Q: What is the target?

A: An XRE-family transcriptional regulator from Desulfomicrobium, possibly just one domain of it.

Q: The sequences are these.

Target: MSPKKTSAHDLPGSPAANLERLGRNIRAARKLRALSMQDLAARTMTTRETIRRLENGHPGVSLGVLAHVLWVLQLDDQLGGMASLESDPVGRAMAVSRLPRRVTTEVSDDLDF

Starting antibody Fv: VH: DVQLQESGPGLVKPSQSLSLTCTVTGYSITSPYLWNWIRQFPGNELEWMGYIDAKGETYYNPSLKSRISITRDTSKNQFFLQLNPVTTEDTATYYCARDELREGTLAYWGQGTLVTVSA VL: DIKMTQSPSLMSASPGEKVTMTCSASSSVLTVYWYQQKPRSSPKPWIYLTSNLASGVPARFSGSGSGTSYSLTISSMEAEDAATYYCQQKSDSLITFGAGTKLEIK

This is the structural model for those sequences.
């Protein structure tokens, strides 16, 4: 008997909790705009069941659905800010450490492969 | 620009069926908007009748649920209202309208068509 | 079904006067929408989500309220503001309009 295939959506606890928090935030934002799950589904070309899964933090919901839902809620600009350099202290530190006092071709060439 | 235009008979007899067409230009009715019918009575009161969504699913005002049908023909970019049977109390100006996704308002309206129900 | 009651049904104001009209819901709603309609025209979006002005609406308009009580205010009446104003709610996918307030210029 073949072993049952595990889901690619099994997440560690912290990402899972963050998706659940995101889902609760979306539910609250939808309700504050007087939208039913069916209304939001109609506006995003998806199903009420997919909206329910999103609001429960289900990791299998596509990024496309998430982006479309956030756009209807007027919150999609938050996606563009995720993982930005401004929000990334480690990335900023690495970027500063790579900036020479003067620009040289040797430093520039090392990372352009 | 999206434009909506209502068409159909201006006079209908009581106990018969009212049938109206909304012709949409400049945008597809399969786009993820709500495609609505609204009527305005002679005293200027507005009544939302129902909508059809981009998937073809319908939602109706409960006061009309036994009499109303909203359908569409995506190849003609049209959606339809049927109200059956009608009485003289259904005399009104009938509008079709598309919502605005992010604001949630009924943003684009046709010019309206008067339907008189009279013997 | 939630009934929306607008008051007054008819009012007049002189240029420059502050105008306030009300919209009451029979039970609590999350938000209301307002539409302006002039004679021989279809209604236009005016205020959405209680307090946000639709595109092109003059800044002298404002909306406020919560629960069962909402209002539309014009800080200084202008002749072009003479129209009928409808409030609208949406609850459980049901859309309900008030009967309208007709605003005339004196």
């Amino acid at each position: 008997m073949s072993p049952k295939k595990t889901s690619a959506h099994d997440l560690p606890g912290s990402p899972a909790a963050n998706l659940e928090r995101l889902g609760r935030n979306i539910r609250a934002a939808r309700k504050l705009r007087a939208l039913s799950m069916q209304d939001l589904a109609a506006r995003t070309m998806t199903t009420r069941e997919t909206i329910r899964r999103l609001e429960n933090g289900h990791p299998g919901v596509s990024l496309g659905v998430l982006a479309h839902v956030l756009w209807v809620l007027q919150l999609d600009d938050q996606l563009g800010g995720m993982a930005s350099l401004e929000s990334d202290p480690v990335g900023r530190a690495m970027a500063v450490s790579r900036l020479p006092r003067r620009v040289t071709t040797e430093v520039s060439d090392d990372l352009d492969f | 620009d999206v434009q909506l235009q209502e068409s159909g008979p201006g006079l209908v007899k009581p106990s018969q069926s009212l049938s109206l067409t909304c012709t949409v230009t400049g945008y597809s009715i399969t786009s993820p908007y709500l495609w609505n019918w609204i009527r305005q009575f002679p005293g200027n009161e507005l009544e939302w009748m129902g909508y059809i969504d981009a998937k073809g699913e319908t939602y109706y005002n409960p006061s009309l649920k036994s009499r109303i049908s909203i359908t569409r023909d995506t190849s003609k970019n049209q959606f339809f209202l049927q109200l059956n049977p009608v009485t003289t109390e259904d005399t009104a100006t009938y509008y079709c309208a598309r919502d605005e996704l992010r604001e949630g308002t009924l943003a684009y309206w046709g010019q309206g068509t008067l339907v008189t129900v009279s013997a | 079904d939630i009934k929306m009651t607008q008051s007054p049904s008819l009012m007049s104001a002189s240029p420059g006067e502050k105008v306030t009209m009300t919209c009451s819901a029979s039970s609590s709603v999350l938000t209301v929408y307002w539409y302006q309609q002039k004679p021989r025209s279809s209604p236009k979006p005016w205020i959405y989500l209680t307090s946000n002005l639709a595109s092109g609406v003059p800044a002298r308009f404002s909306g406020s309220g919560s629960g069962t009580s909402y209002s539309l205010t014009i800080s200084s009446m202008e002749a072009e503001d003479a129209a009928t104003y409808y409030c609208q709610q949406k609850s459980d996918s049901l859309i309900t309009f008030g009967a309208g307030t007709k605003l005339e210029i004196k």

Where is the site?

A: On the largely helical surface spanning Lys31 to Thr46 and Trp71 to Asp76. Target residues carry no prefix; H: and L: mark the antibody's heavy and light chains, each numbered sequentially. All structures and binding changes here are computed, not measured in a lab.

Q: The starting baseline has no reliable pose, so its contacts are unknown. Does H:Tyr51Asp, in CDR-H2, impair binding?

A: Yes, predicted binding is impaired. The mutant has no reliable pose either, so contacts cannot explain why.

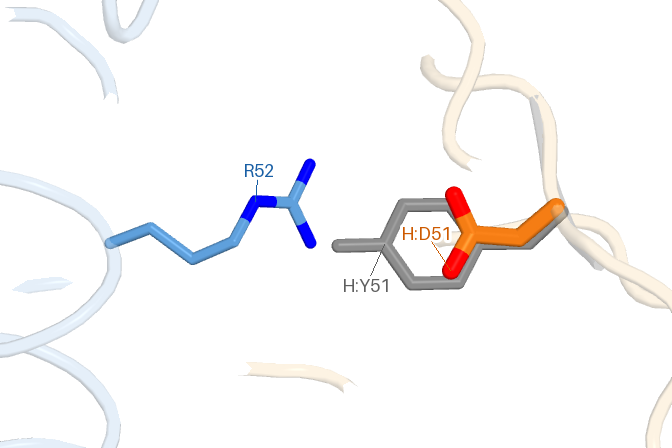
H:Tyr51Asp near Arg52, with the old binder laid onto the new pose, the old side chain gray, the new one orange and target residues blue. The close-ups each come from a single predicted structure, whose polar contacts are dashed; the text goes by what most predictions agree on, which may be fewer bonds.

Q: What consequence does H:Leu101Trp, in CDR-H3, have?

A: Predicted binding becomes weaker. The pose stays uncertain, and the baseline keeps leucine.

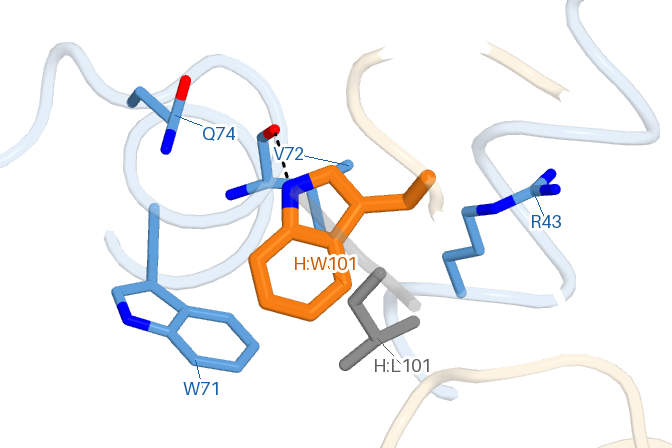
H:Leu101Trp with Arg43, Trp71, Val72 and Gln74.

Q: H:Gly104Phe, also in CDR-H3: keep or toss?

A: Keep; predicted binding improves, making this the baseline. A credible pose appears, with the ring against Arg33, Leu35, Arg43 and Val72. Leucine, valine and the arginines' hydrocarbon stems probably offer a greasy patch that glycine cannot fill.

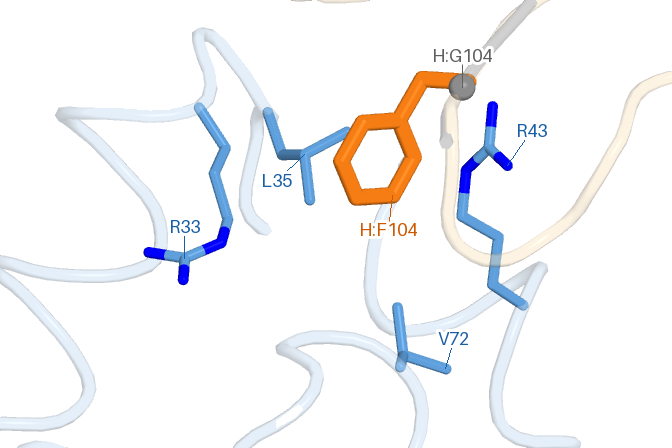
H:Gly104Phe with Arg33, Leu35, Arg43 and Val72.

Q: H:Glu103 grazes Gln74, and H:Phe104 fills that patch. How do H:Glu103Ser and H:Phe104Gly together change binding?

A: They erode predicted binding severely, and the pose becomes uncertain. Losing the ring is the likely cause, though the serine may contribute.

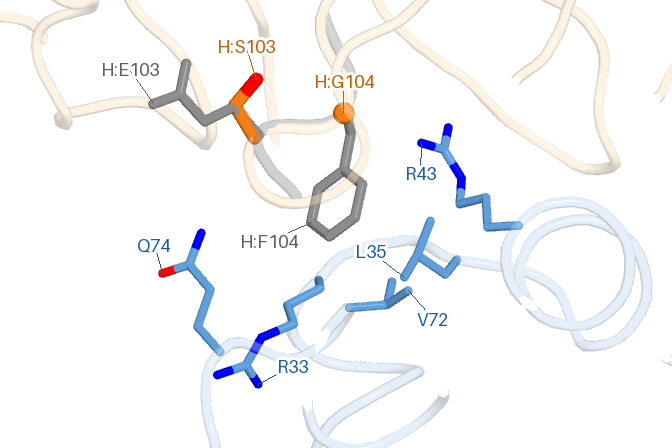
H:Phe104Gly and H:Glu103Ser with Arg33, Leu35, Arg43, Val72 and Gln74.

Q: H:Leu101 rests on Arg43 and Trp71, and its backbone hydrogen-bonds to Arg43. Is binding preserved, improved or reduced by H:Leu101Phe with H:Glu103Thr, beside Gln74?

A: Reduced, in the prediction. H:Phe101 meets Trp71, Val72 and Gln74 but leaves Arg43, and H:Thr103 makes no lasting contact. H:Glu100 also loses its backbone bond to Arg43, and H:Arg102 its hold on Trp71. A ring at H:101 may displace the loop, although neither substitution is tested alone.

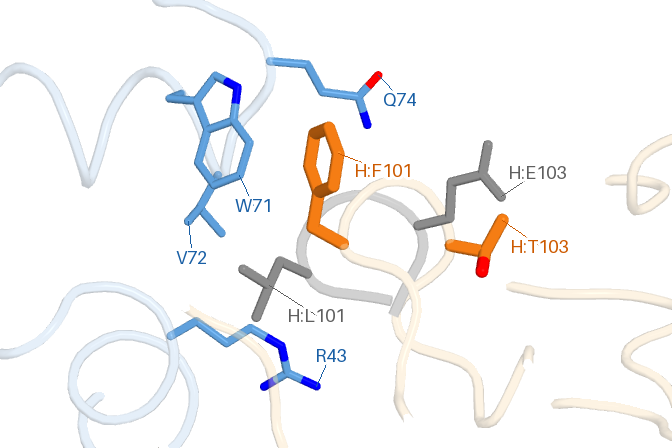
H:Leu101Phe and H:Glu103Thr with Arg43, Trp71, Val72 and Gln74.

Q: H:Glu57 in CDR-H2 brushes Gln38, and L:Tyr33 in CDR-L1 brushes Arg33. Would you expect H:Glu57Gly with L:Tyr33Asn to loosen the hold?

A: Yes, the modelled hold loosens. Neither replacement keeps a steady contact, but such faint contacts explain little; the loops' own shapes may suffer.

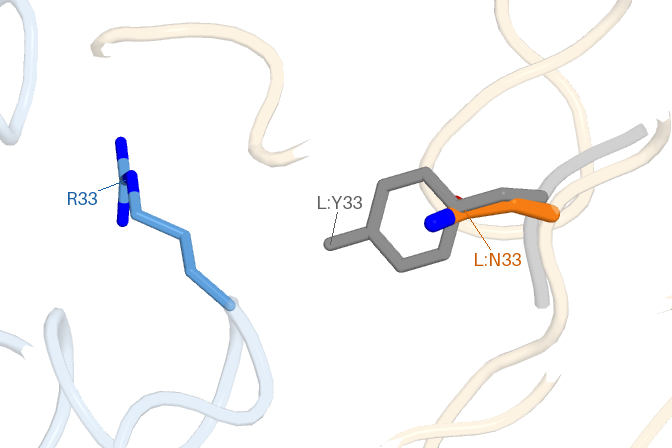
L:Tyr33Asn with Arg33.

Q: H:Arg102 lies along Trp71, Val72 and Gln74, hydrogen-bonding to Trp71's backbone and, through its own backbone, to Gln74. Does H:Arg102Asn impair binding when paired with H:Glu57Leu, near Gln38?

A: Yes, predicted binding is badly impaired, and no dependable pose remains. Asparagine plausibly lacks arginine's reach, but the blame cannot be divided.

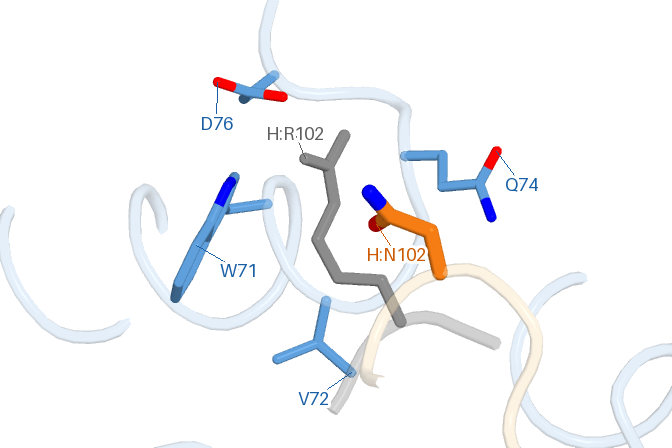
H:Arg102Asn with Trp71, Val72, Gln74 and Asp76.

Q: What consequence does H:Leu101Ile have, at the contact with Arg43 and Trp71?

A: Essentially none; predicted binding is unchanged, and leucine stays. Isoleucine keeps the same packing and backbone bond, as suits a similarly sized aliphatic residue.

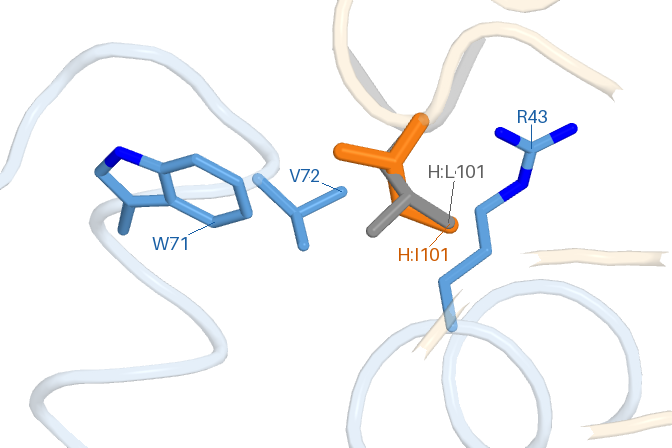
H:Leu101Ile with Arg43, Trp71 and Val72.

Q: H:Phe104 occupies its patch, while L:Thr31 in CDR-L1 skims Ala34. H:Phe104Pro with L:Thr31Trp: keep or toss?

A: Toss; predicted binding worsens sharply, leaving no trustworthy pose. Proline removes the aromatic ring and constrains the backbone, and tryptophan might crowd the edge. Either could be responsible.

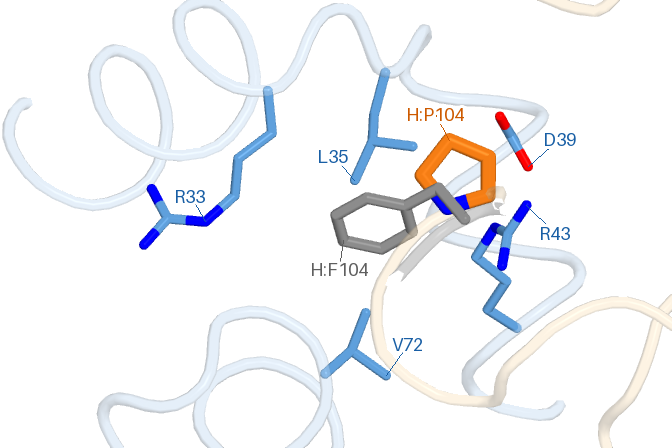
H:Phe104Pro, laid onto the earlier design's pose, with Arg33, Leu35, Asp39, Arg43 and Val72.

Q: H:Ala54 in CDR-H2 touches Met45, and L:Lys90 in CDR-L3 sits near the similarly charged Arg43. How do H:Ala54Tyr and L:Lys90Ile change binding?

A: They erode predicted binding, and the pose becomes doubtful. Any relief from charge repulsion seems outweighed; perhaps tyrosine is too large, or the lysine has another role.

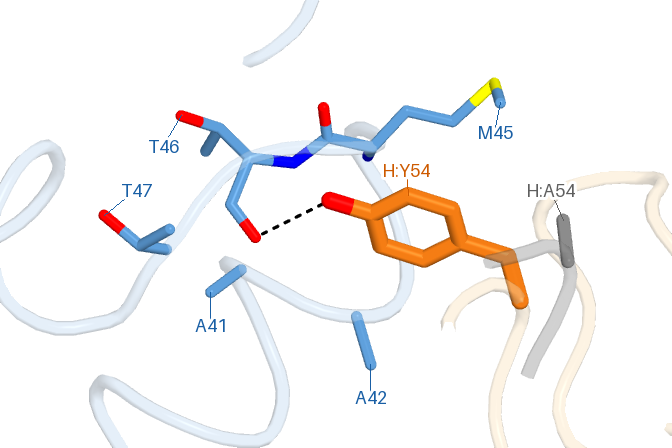
H:Ala54Tyr with Ala41, Ala42, Met45, Thr46 and Thr47.

Q: L:Leu30 in CDR-L1 rests on Ala34. Is binding preserved, improved or reduced by L:Leu30Met?

A: Improved, by prediction, so this becomes the baseline. Methionine keeps Ala34 and adds Leu32, though H:Tyr51 slips off Ala42. Reaching Leu32 may be what helps.

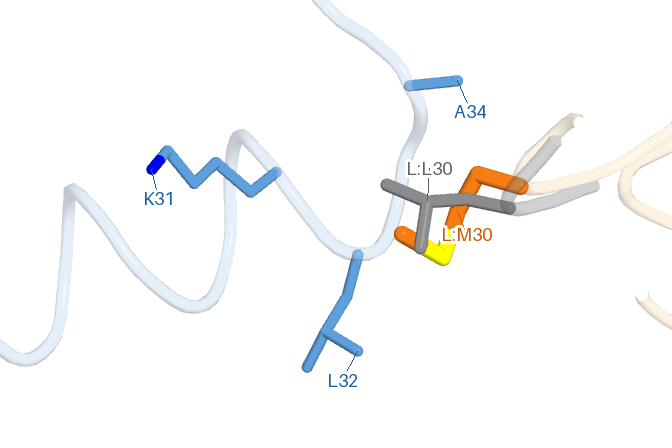
L:Leu30Met with Lys31, Leu32 and Ala34.

Q: Would you expect H:Arg102Tyr with L:Met30Ser to loosen the hold? The arginine spans Trp71, Val72 and Gln74; the methionine covers Leu32 and Ala34.

A: Yes, the predicted hold loosens greatly, and the pose is no longer credible. Both mutants lacking H:Arg102 fare badly, suggesting that its long, flexible, hydrogen-bonding side chain is hard to replace.

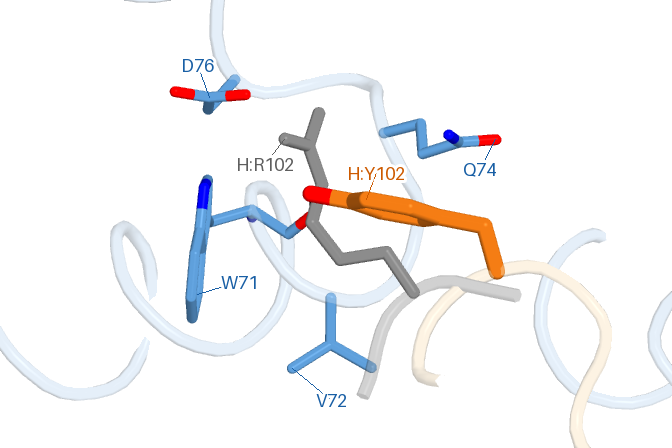
H:Arg102Tyr with Trp71, Val72, Gln74 and Asp76.

Q: Do H:Ala54Gly and H:Phe104Gly, at the contacts with Met45 and the greasy patch, impair binding?

A: Yes, predicted binding is heavily impaired. H:Gly54 only grazes Met45, and H:Gly104 only Arg43. A new salt bridge from H:Arg102 to Asp76 and a hydrogen bond from L:Ser93 to Asp39 apparently cannot make up for the lost packing.

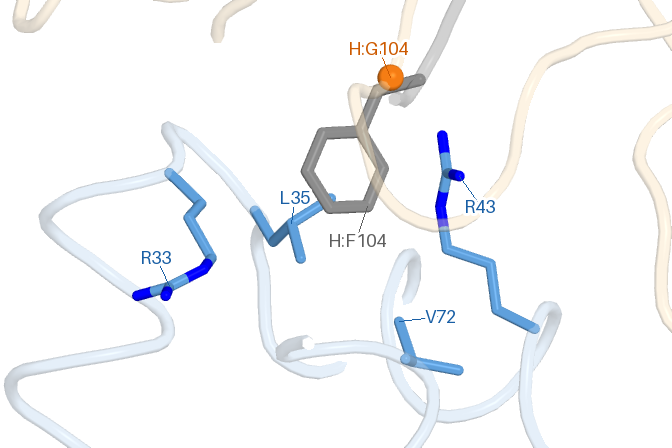
H:Phe104Gly with Arg33, Leu35, Arg43 and Val72.

Q: What consequence does L:Met30Ser alone have, where methionine touches Leu32 and Ala34?

A: Predicted binding is about unchanged, so methionine stays. Serine still touches Leu32 and seems to trade Ala34 for a hydrogen bond to Lys31's backbone, while H:Tyr51 regains Ala42. This points to H:Arg102Tyr as the cause of that earlier pair's decline.

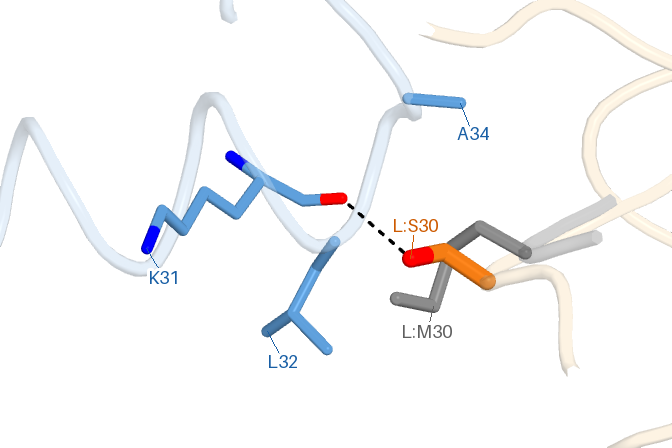
L:Met30Ser with Lys31, Leu32 and Ala34.

Q: In CDR-H2, H:Glu57 now has no steady contact, while H:Tyr59 leans on Gln38 and hydrogen-bonds to it. H:Glu57Phe with H:Tyr59Leu: keep or toss?

A: Either; predicted binding is hardly affected, and the baseline stands. H:Phe57 takes over the packing on Gln38, H:Leu59 loses touch, and L:Ser93 gains a hydrogen bond to Asp39. The gains and losses may cancel.

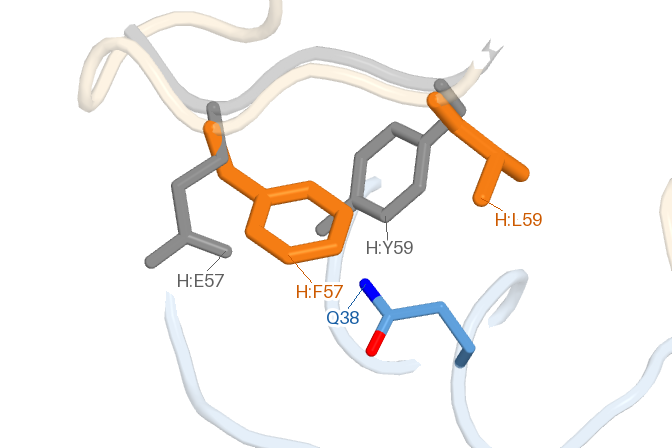
H:Tyr59Leu and H:Glu57Phe with Gln38.

Q: H:Leu34 in CDR-H1 sits against Ala42 and Arg43, and L:Ser93 in CDR-L3 hydrogen-bonds to Ser36. How do H:Leu34Phe and L:Ser93Asp change binding?

A: They boost predicted binding, and both join the baseline. The ring extends the packing to Asp39. The aspartate keeps the Ser36 bond but brings a like charge near Asp39. Broader packing is a plausible reason, though neither substitution is isolated.

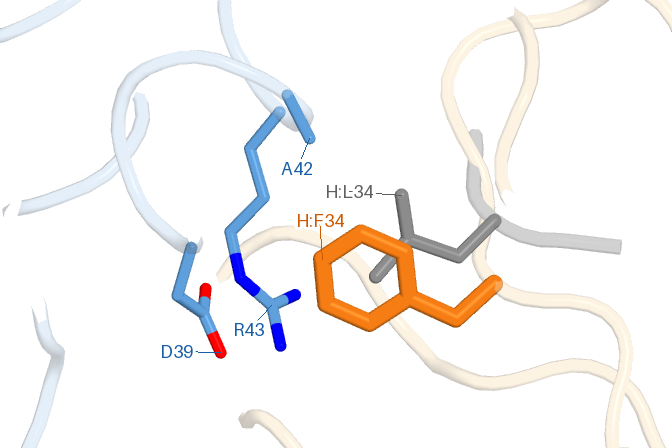
H:Leu34Phe with Asp39, Ala42 and Arg43.

Q: H:Leu101 contacts Arg43 and Trp71, and L:Met30 contacts Leu32 and Ala34. Is binding preserved, improved or reduced by H:Leu101Met with L:Met30Ser?

A: Improved, as modelled, and both are kept. H:Met101 retains leucine's packing and backbone bond while adding Val72. L:Ser30 bonds to Lys31's backbone and touches Leu32 and Ala34. Serine alone is neutral on an earlier baseline, so the flexible methionine probably contributes more.

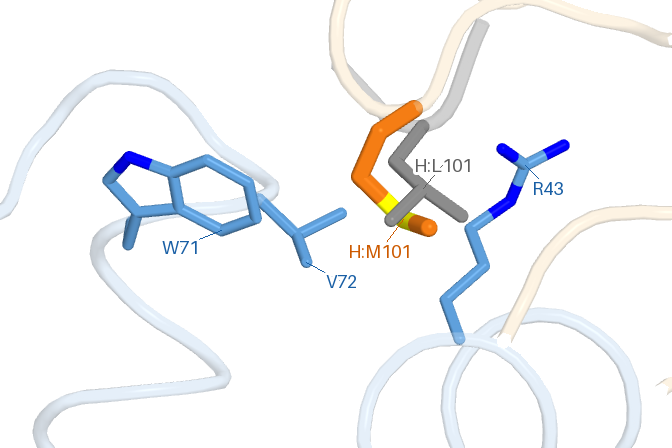
H:Leu101Met with Arg43, Trp71 and Val72.

Q: Which design is best overall?

A: That last mutant, which differs from the start by H:Leu34Phe, H:Leu101Met, H:Gly104Phe, L:Leu30Ser and L:Ser93Asp. Its predicted binding is far better than the start's, though the modelled interface is only moderately certain.

Its sequence: VH: DVQLQESGPGLVKPSQSLSLTCTVTGYSITSPYFWNWIRQFPGNELEWMGYIDAKGETYYNPSLKSRISITRDTSKNQFFLQLNPVTTEDTATYYCARDEMREFTLAYWGQGTLVTVSA VL: DIKMTQSPSLMSASPGEKVTMTCSASSSVSTVYWYQQKPRSSPKPWIYLTSNLASGVPARFSGSGSGTSYSLTISSMEAEDAATYYCQQKSDDLITFGAGTKLEIK

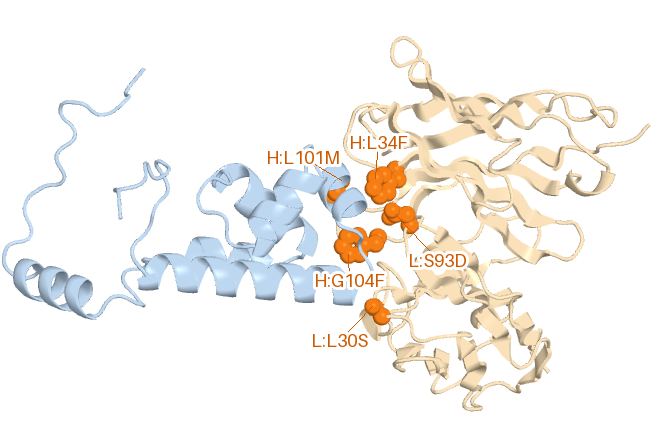
The final complex, with the target pale blue, the binder pale orange and side chains that differ from the start as orange spheres.

Q: What does this target want from a binder?

A: The predictions favor a CDR-H3 that covers Arg43 and the hydrophobic residues around it. That means phenylalanine at H:104 against Arg33, Leu35, Arg43 and Val72, an aliphatic chain such as methionine at H:101, and arginine at H:102 along Trp71, Val72 and Gln74. Arg43 also forms a salt bridge with H:Asp99 and hydrogen bonds with the backbones of H:Glu100 and H:Met101.

Around that core, they favor methionine or serine at L:30, reaching Leu32, and H:Phe34 over Asp39, Ala42 and Arg43, paired with L:Asp93 at Ser36. In the final model, L:Lys90 forms a salt bridge with Asp39, H:Lys55 bonds to Thr46's backbone, H:Pro32 touches Met45 and L:Leu49 touches Arg33.

They disfavor aspartate at H:51, aromatic rings at H:101, glycine or proline at H:104, and replacing H:Arg102, although much of that evidence comes from paired substitutions.